Mutations in a minibinder against a Lactococcus ArsC/Spx/MgsR family protein

The binder covers a surface of helices and connecting loops on an ArsC/Spx/MgsR family protein from Lactococcus. This surface combines a hydrophobic patch around a methionine with a neighbouring helix that carries both polar and nonpolar side chains. None of the binders described here has been made or assayed, and all structures and binding effects are computed predictions.

Target sequence: MITIYYNKSDASSKRVLKWMDIHQVAYESYSIKKISKEDLVKILSLTDKGIKEILKQKKCSSQNQVKIEKLYGMNMDEALSYITFHPELLCTPIIFSDNKILVGYNEVEIRQFIPRRFRKRYF

Starting minibinder, 68 residues: QEFSLKEIPAFELRSLASHPRFSLFAYRHEDKWRYLFATNDGKGEVFDDKEEALKAFEEAVKEYEAKQ

Here is the predicted structure of the unmutated complex.
């Protein structure tokens, strides 16, 4: 099962959802505002670098910068709770399955979600 | 068995292994590595030894998949 947490206002989120529909890739999708602690733990287990992979990396509002700075001082219990109340801190979209993750739109990496039955062999 | 995420600084947690039902993480605590074996429902166990943690993870995966 492929799960997509998206932000409707975000261009990368719109691009991923459109790409999935065009390529007939089955998925379930949720607003990032509905992110659960359980899914955050699963998402973190699929990352290489942990929580920093899913947080907004560059210029965001000054309010979001202050909130991200608070996370550096938190333990994981506090951080998971804080993120569920402040989902705007997360980079969107977050796309994951049992063994794969992608954060944001990437034209090459998104192809990992195409089922093998849709690929032709070329010689 | 209950475990505490309170000893884990938010930016120190790293994945070592992942399964649909189980996760294995590493983190630093008091200048040493510790290892968290967890189910996705929030239960788990903390180890001081990496190989014991890996063994616990592998055994849990094996038992789970044998019951499927």
């Amino acid at each position: 099962m492929i799960t997509i947490y998206y932000n409707k206002s975000d261009a990368s989120s719109k691009r991923v959802l459109k790409w999935m529909d065009i390529h007939q890739v089955a998925y379930e999708s949720y607003s990032i505002k509905k992110i659960s602690k359980e899914d955050l733990v699963k998402i973190l287990s699929l990352t290489d670098k942990g929580i920093k992979e899913i947080l907004k990396q560059k210029k965001c509002s000054s309010q979001n910068q202050v909130k991200i700075e608070k996370l550096y001082g938190m333990n994981m219990d506090e951080a998971l709770s804080y993120i569920t109340f402040h989902p705007e801190l997360l980079c969107t979209p977050i796309i994951f399955s049992d063994n794969k993750i992608l954060v944001g739109y990437n034209e090459v990496e998104i192809r990992q979600f195409i089922p093998r039955r849709f690929r032709k062999r070329y010689f | 068995q209950e475990f505490s995420l309170k000893e884990i600084p938010a930016f120190e947690l790293r994945s070592l292994a992942s399964h649909p039902r189980f996760s294995l993480f590493a983190y630093r605590h008091e200048d040493k590595w510790r290892y968290l074996f967890a189910t996705n429902d929030g239960k788990g166990e903390v180890f001081d030894d990496k190989e014991e943690a890996l063994k616990a993870f592998e055994e849990a995966v094996k038992e789970y998949e044998a019951k499927q």

In the starting model, the binder's N-terminal loop lays L5, I8, A10 and L13 against target M76. Its first strand makes hydrogen bonds to target K42, S45 and K49, and F25 on its second strand rests on target V41, L44 and S45. Residues belong to the binder unless marked as the target's. Each step mutates the working design, meaning the best so far, and is compared with it.

Step 1 is F11V+R14E, after which the binder is predicted to bind far more loosely. Beforehand, loop residue F11 lies against target I51, K52, L55, L71 and Y72, while R14 on the first strand hydrogen-bonds to the backbone of target K49. The mutations replace an aromatic ring with a short branched side chain and reverse a charge. The variant cannot be placed reliably on the target, and the two effects cannot be separated. The starting sequence remains the working design.

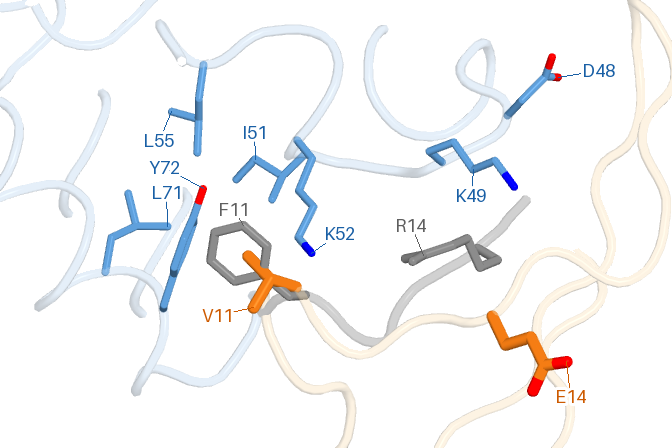
F11V+R14E beside target K49, I51, L55, L71 and Y72, with old side chains in gray, new ones in orange and target residues in blue. Throughout, dashed lines are the polar contacts of just the one model drawn; the text counts only contacts that most of the models share.

In step 2, predicted affinity after A10I stands above that of the working design. The loop alanine touches target M76 and shares a main-chain hydrogen bond with target M74. Isoleucine keeps both and also reaches target I51 and A79, which suggests that it fills hydrophobic space left open by the methyl group. Elsewhere, L36 meets target M76, while L5 loses its backbone hydrogen bond to that residue. A10I is carried forward.

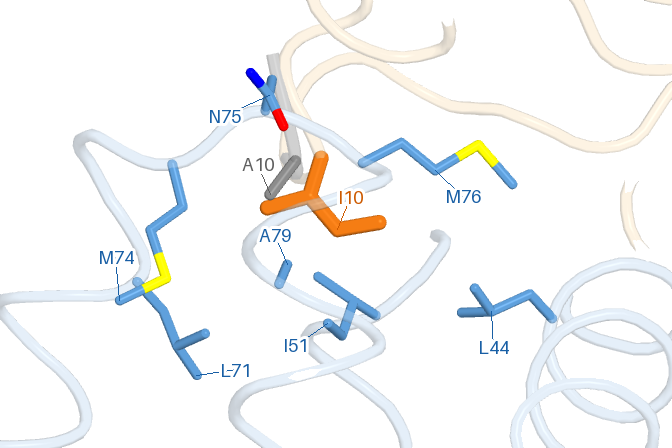
A10I among target I51, M74, M76 and A79.

Following S18T+N40I+E63A in step 3, the modelled complex shows essentially unchanged binding. On the first strand, threonine retains the hydroxyl of S18 and its hydrogen bonds to target K42 and S45. On the third strand, position 40 trades contact with target K42 for a glancing touch on target E38. Helix position 63 has no lasting contact in either form, and L5 regains its backbone bond to target M76. The mutations are not kept.

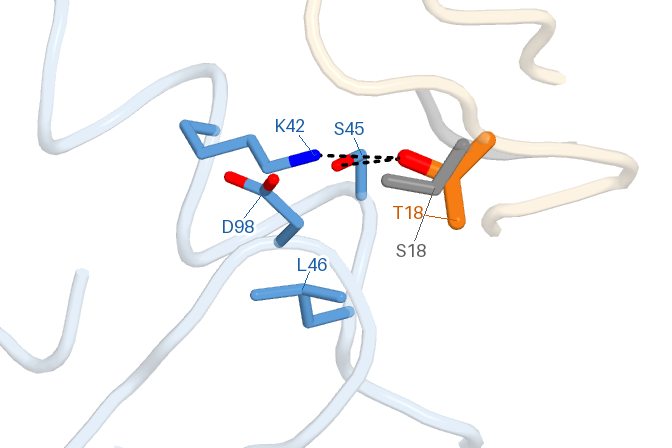
S18T with target K42, S45, L46 and D98.

After F11A+D41P in step 4, the binder is expected to bind tighter. Alanine at position 11 keeps contact with target Y72 but gives up target I51, L55 and L71. In another loop, D41 only grazes target E38, whereas proline sits against target K37, E38 and V41. Removing a carboxylate next to a glutamate may relieve repulsion, and proline may stiffen the loop, although neither mutation is isolated. The bond from L5 to target M76 also returns. Both mutations join the working design, so the aromatic ring at position 11 is dispensable in this setting.

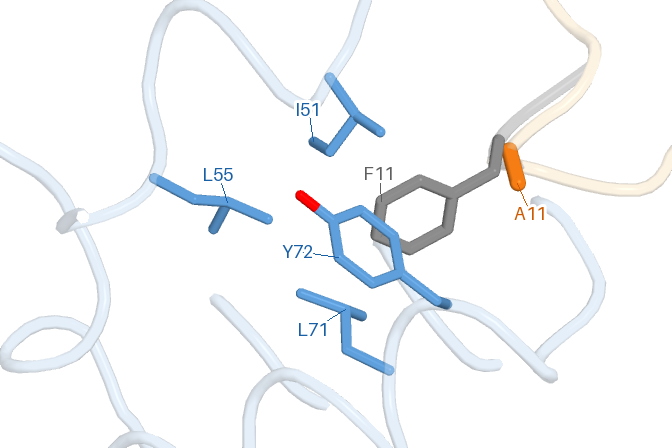
F11A facing target I51, L55, L71 and Y72.

In step 5, computed affinity after L5V+I8F+I10L falls far below that of the working design. All three original loop residues press on target M76, and their backbones hydrogen-bond to target M76 or M74. The replacements are still hydrophobic but differ in size or branching, and they yield no dependable model of the complex. Side-chain shape probably matters here as well as hydrophobicity. The set is discarded.

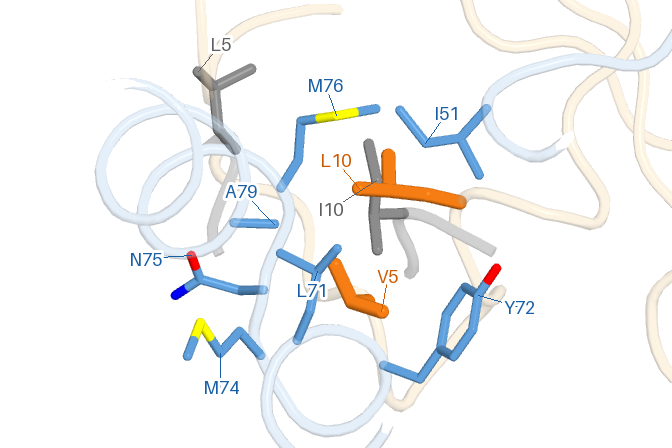
I10L and L5V near target I51, M74, M76 and A79.

Following K6Y+R14E+A17M in step 6, the complex shows improved predicted binding. K6 had contacted target N75, R14 had lain against target K49, and first-strand A17 had brushed target S45, yet none of the new residues holds a steady contact. The N-terminal loop shifts instead: L5 leaves target M76 and D77, F3 settles on target M76 and L80, and S4 meets target D77. This rearrangement may account for the gain, since a phenyl ring pairs well with methionine. All three mutations are retained.

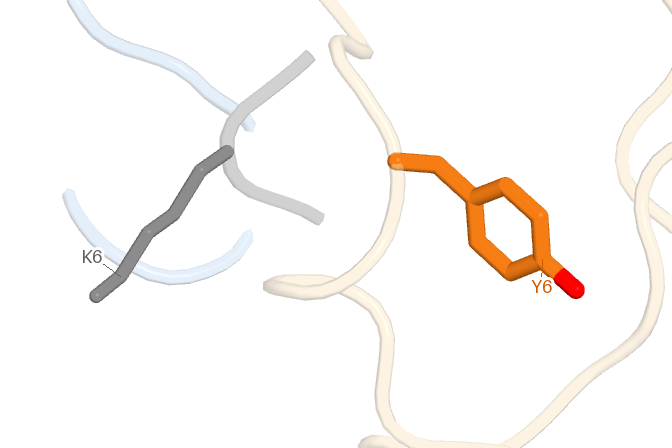
K6Y, with the old binder laid onto the new pose and no target residue near enough to draw.

After L13H+L36V in step 7, the binder is predicted to bind much more weakly. L13 in the loop and L36 on the third strand both contact target M76. Histidine brings polarity to this nonpolar cluster and valine shortens the reach toward it. Either could be responsible, but no trustworthy bound structure emerges to show how. The working design is unchanged.

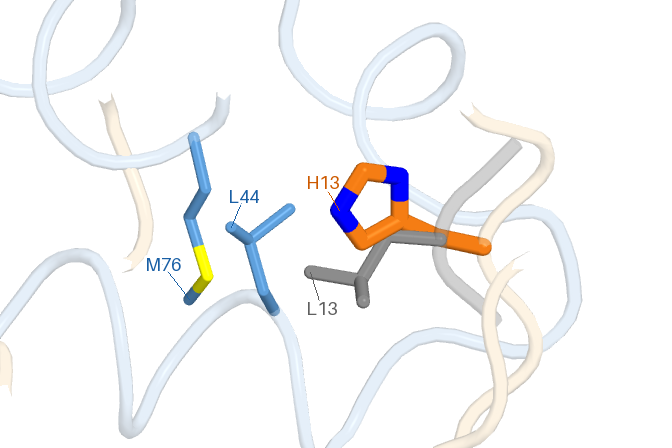
L13H beside target L44 and M76, with the variant laid onto the earlier design's pose.

In step 8, predicted affinity after A11S+F25P+L36F lies far below that of the working design. The original residues cover target Y72 (A11), target V41, L44 and S45 (F25), and target M76 (L36). The variant's placement is too uncertain to assign new contacts. Proline removes an aromatic ring and a backbone NH from a strand, making it a plausible cause, although a polar serine or a bulkier residue at position 36 could contribute. None is adopted.

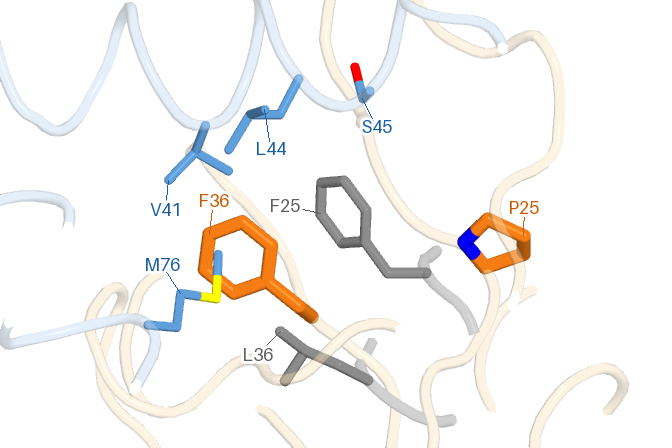
F25P and L36F with target V41, L44, S45 and M76, the variant superposed on the earlier design's pose.

Following P9L+S18N+P20D in step 9, the complex shows severely impaired predicted binding and no well-defined arrangement. In the working design, P9 skims target M74 and N75, S18 hydrogen-bonds to target K42 and S45, and P20 rests on target D98. Losing the prolines may loosen their loops, aspartate may repel target D98, and asparagine may not fit where the small hydroxyl does. The variant is set aside.

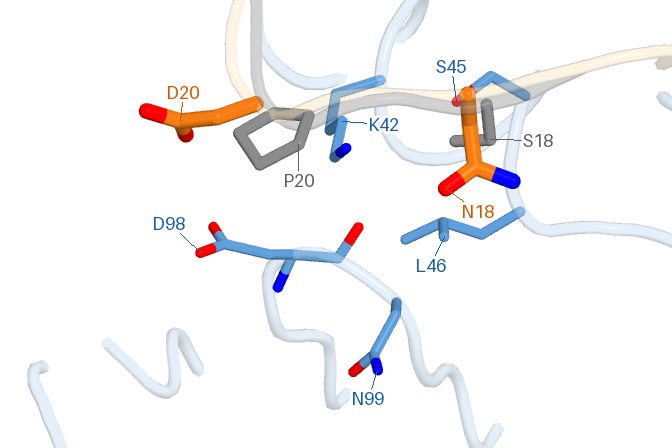
S18N and P20D near target K42, S45, D98 and N99.

After E14R+K62A+K67A in step 10, the binder is expected to bind more tightly. E14 has no stable partner, whereas the restored arginine lies along target K49 and hydrogen-bonds to its backbone. Helix positions 62 and 67 make no steady target contact before or after. Arginine offers the most direct explanation, though an indirect effect of the helix-favoring alanines is not excluded. All three enter the working design.

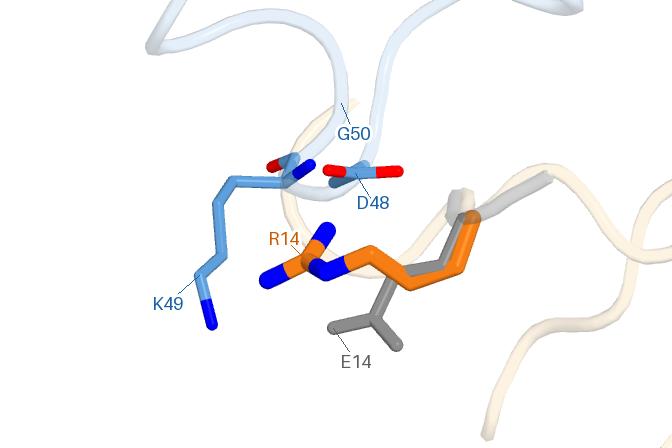
E14R beside target D48, K49 and G50.

In step 11, modelled affinity after F3M stands far below that of the working design. F3 lies on target M76, but methionine finds no steady contact. S4 also parts from target D77, and I8 no longer packs against target M76. The rigid ring therefore appears to pin the start of the loop in a way that a flexible side chain does not. F3 stays.

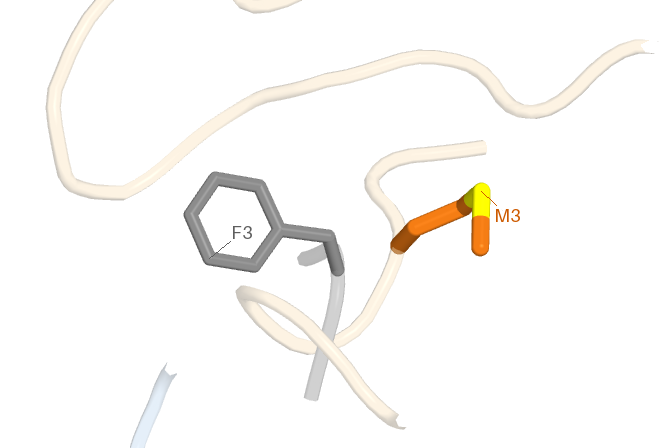
F3M, with the old binder laid onto the new pose and no target residue within drawing range.

Following Y6K+S18T+D31G in step 12, the complex shows impaired predicted binding. Y6 only brushes target N75, while lysine contacts target N75 and D77 and makes a backbone hydrogen bond to the former. L5 returns to target M76 and D77 as F3 and S4 let go of them. T18 adds a hydrogen bond to target K42, and loop position 31 stays out of the interface. The added bonds seem not to make up for the changes that accompany them, and the mutations are dropped.

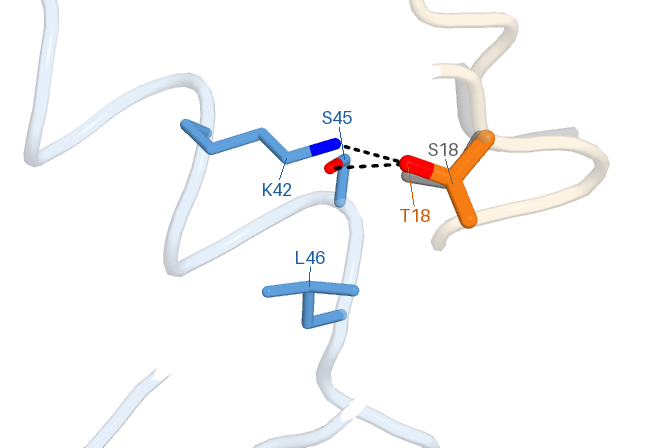
S18T with target K42, S45 and L46.

After E7D+P41V in step 13, the binder is predicted to bind more loosely. Loop position 7 has only marginal contact with target N75 as either acid, and valine touches target E38 just as proline does. The contacts do not explain the loss, although a less rigid loop at position 41 is one possibility. Neither mutation is kept.

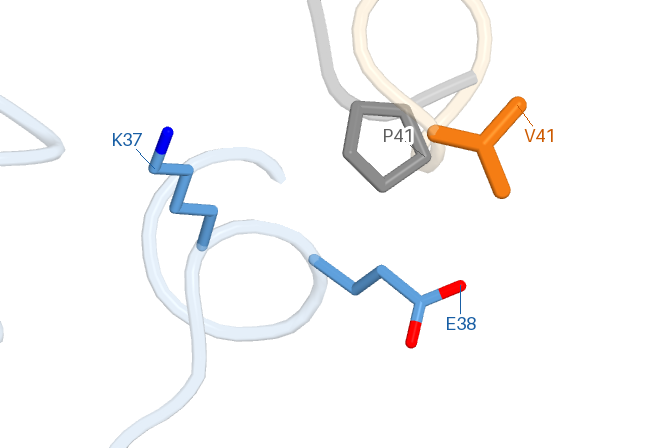
P41V next to target K37 and E38.

In step 14, expected affinity after I8V+S18T is far below that of the working design. Valine preserves the main-chain bond from position 8 to target M76, but loses the packing on that residue and the backbone bond to target N75. F3 and S4 also disengage from target M76 and D77, while T18 again adds a bond to target K42. The shorter side chain may leave the loop poorly seated. The pair is rejected.

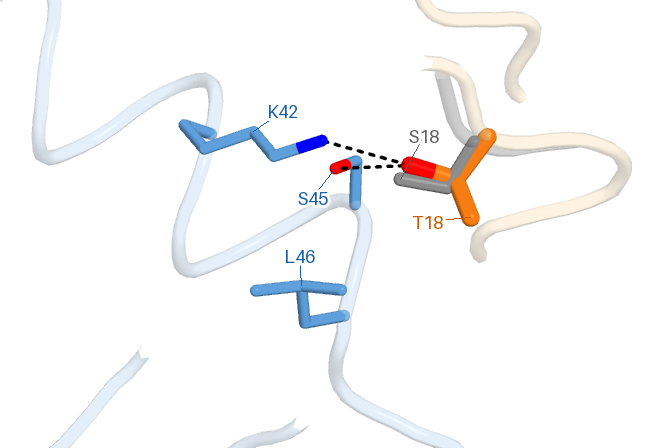
S18T alongside target K42, S45 and L46.

Following Y6K alone in step 15, the modelled complex shows weaker binding. Lysine gains a backbone bond to target N75 and contact with target D77, and L5 again displaces F3 and S4 from target M76 and D77. This isolates the advantage of tyrosine over lysine. Because Y6 scarcely meets the target, it probably acts by favoring the loop arrangement that brings in F3, and it is retained.

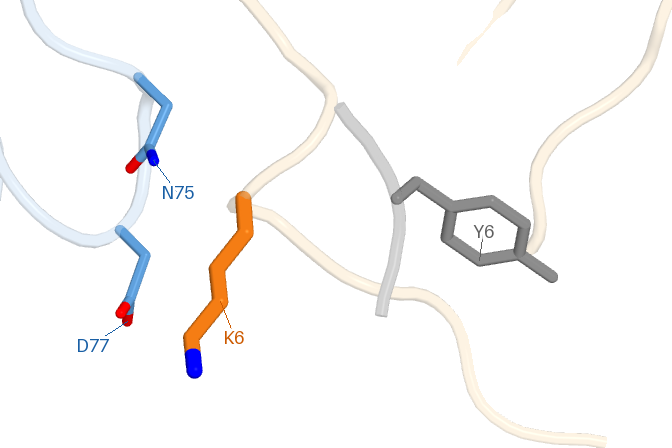
Y6K near target N75 and D77, with the old binder laid onto the new pose.

After S18T alone in step 16, the binder is expected to bind less tightly. Both residues touch and hydrogen-bond to target S45, so the contacts give no reason for the difference. S18T may thus share in the losses of steps 12 and 14, and the larger loss in step 14 suggests a further cost from I8V. Serine stays.

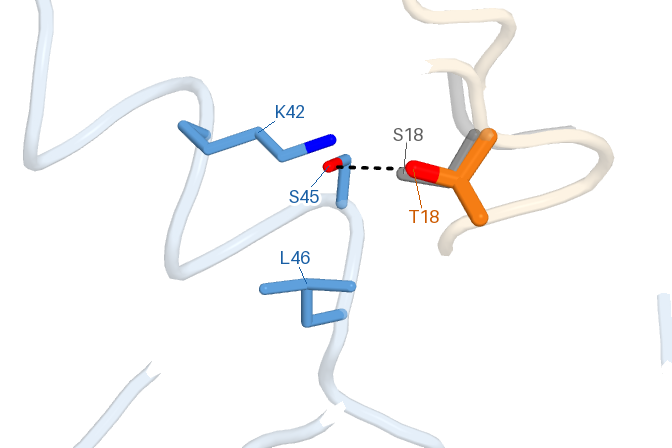
S18T and the neighbouring target K42, S45 and L46.

In step 17, predicted affinity after N40I stands far below that of the working design. Neither residue at this third-strand position contacts the target steadily, and the loss of contact between S4 and target D77 hardly explains so large an effect. The same mutation is part of the neutral combination in step 3, so its cost may depend on the surrounding sequence. N40 is kept.

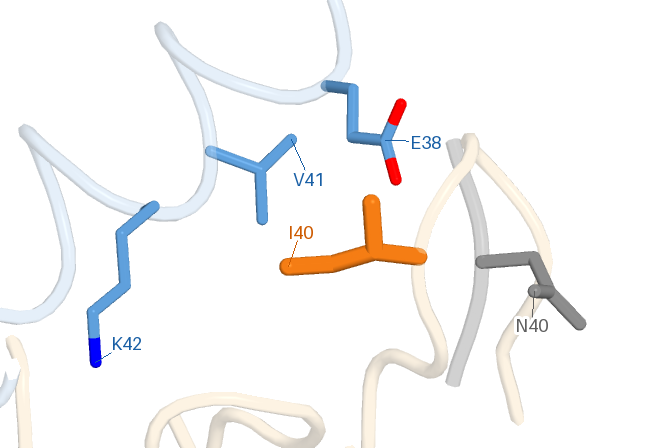
N40I with target E38, V41 and K42.

The best design overall is the one from step 10. It differs from the start by K6Y+A10I+F11A+A17M+D41P+K62A+K67A, has a confidently modelled interface, and is predicted to bind far better than the starting design.

Final sequence: QEFSLYEIPIAELRSLMSHPRFSLFAYRHEDKWRYLFATNPGKGEVFDDKEEALKAFEEAVAEYEAAQ

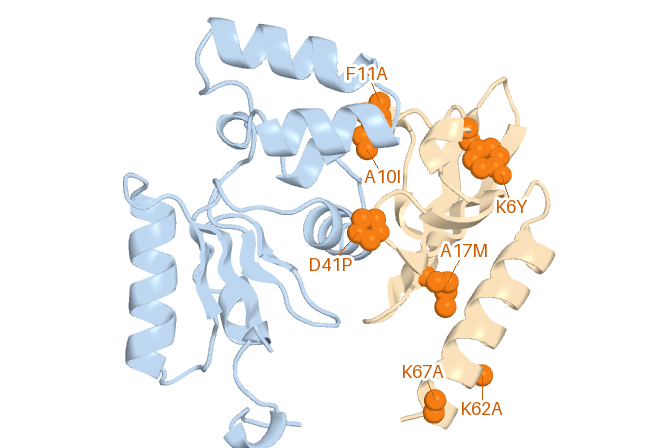
The whole final complex, with the target in pale blue, the binder in pale orange and side chains that differ from the start as orange spheres.

Against this target, the predictions favor a closely fitted hydrophobic cluster around target M76: an aromatic ring at binder position 3, isoleucines at 8 and 10, and leucines at 13 and 36. The evidence is most direct for F3 and I10, which are each varied singly. Backbone hydrogen bonds from I8 and I10 to target M76 and M74 secure the loop, Y6 appears to support it indirectly, and alanine suffices at position 11. Across the rest of the site, the favored design has arginine at 14 for the backbone of target K49, serines at 15 and 18 for target S45, phenylalanine at 25 over target V41 and L44, and prolines at 20 and 41 beside target D98 and E38.

The predictions disfavor methionine at 3, lysine at 6, threonine at 18 and isoleucine at 40 in the final background. They also disfavor combinations that reshape or add polarity to the cluster around target M76, put proline in the second strand, or replace the loop prolines. Extra hydrogen bonds do not improve predicted binding in the variants where F3 leaves the target.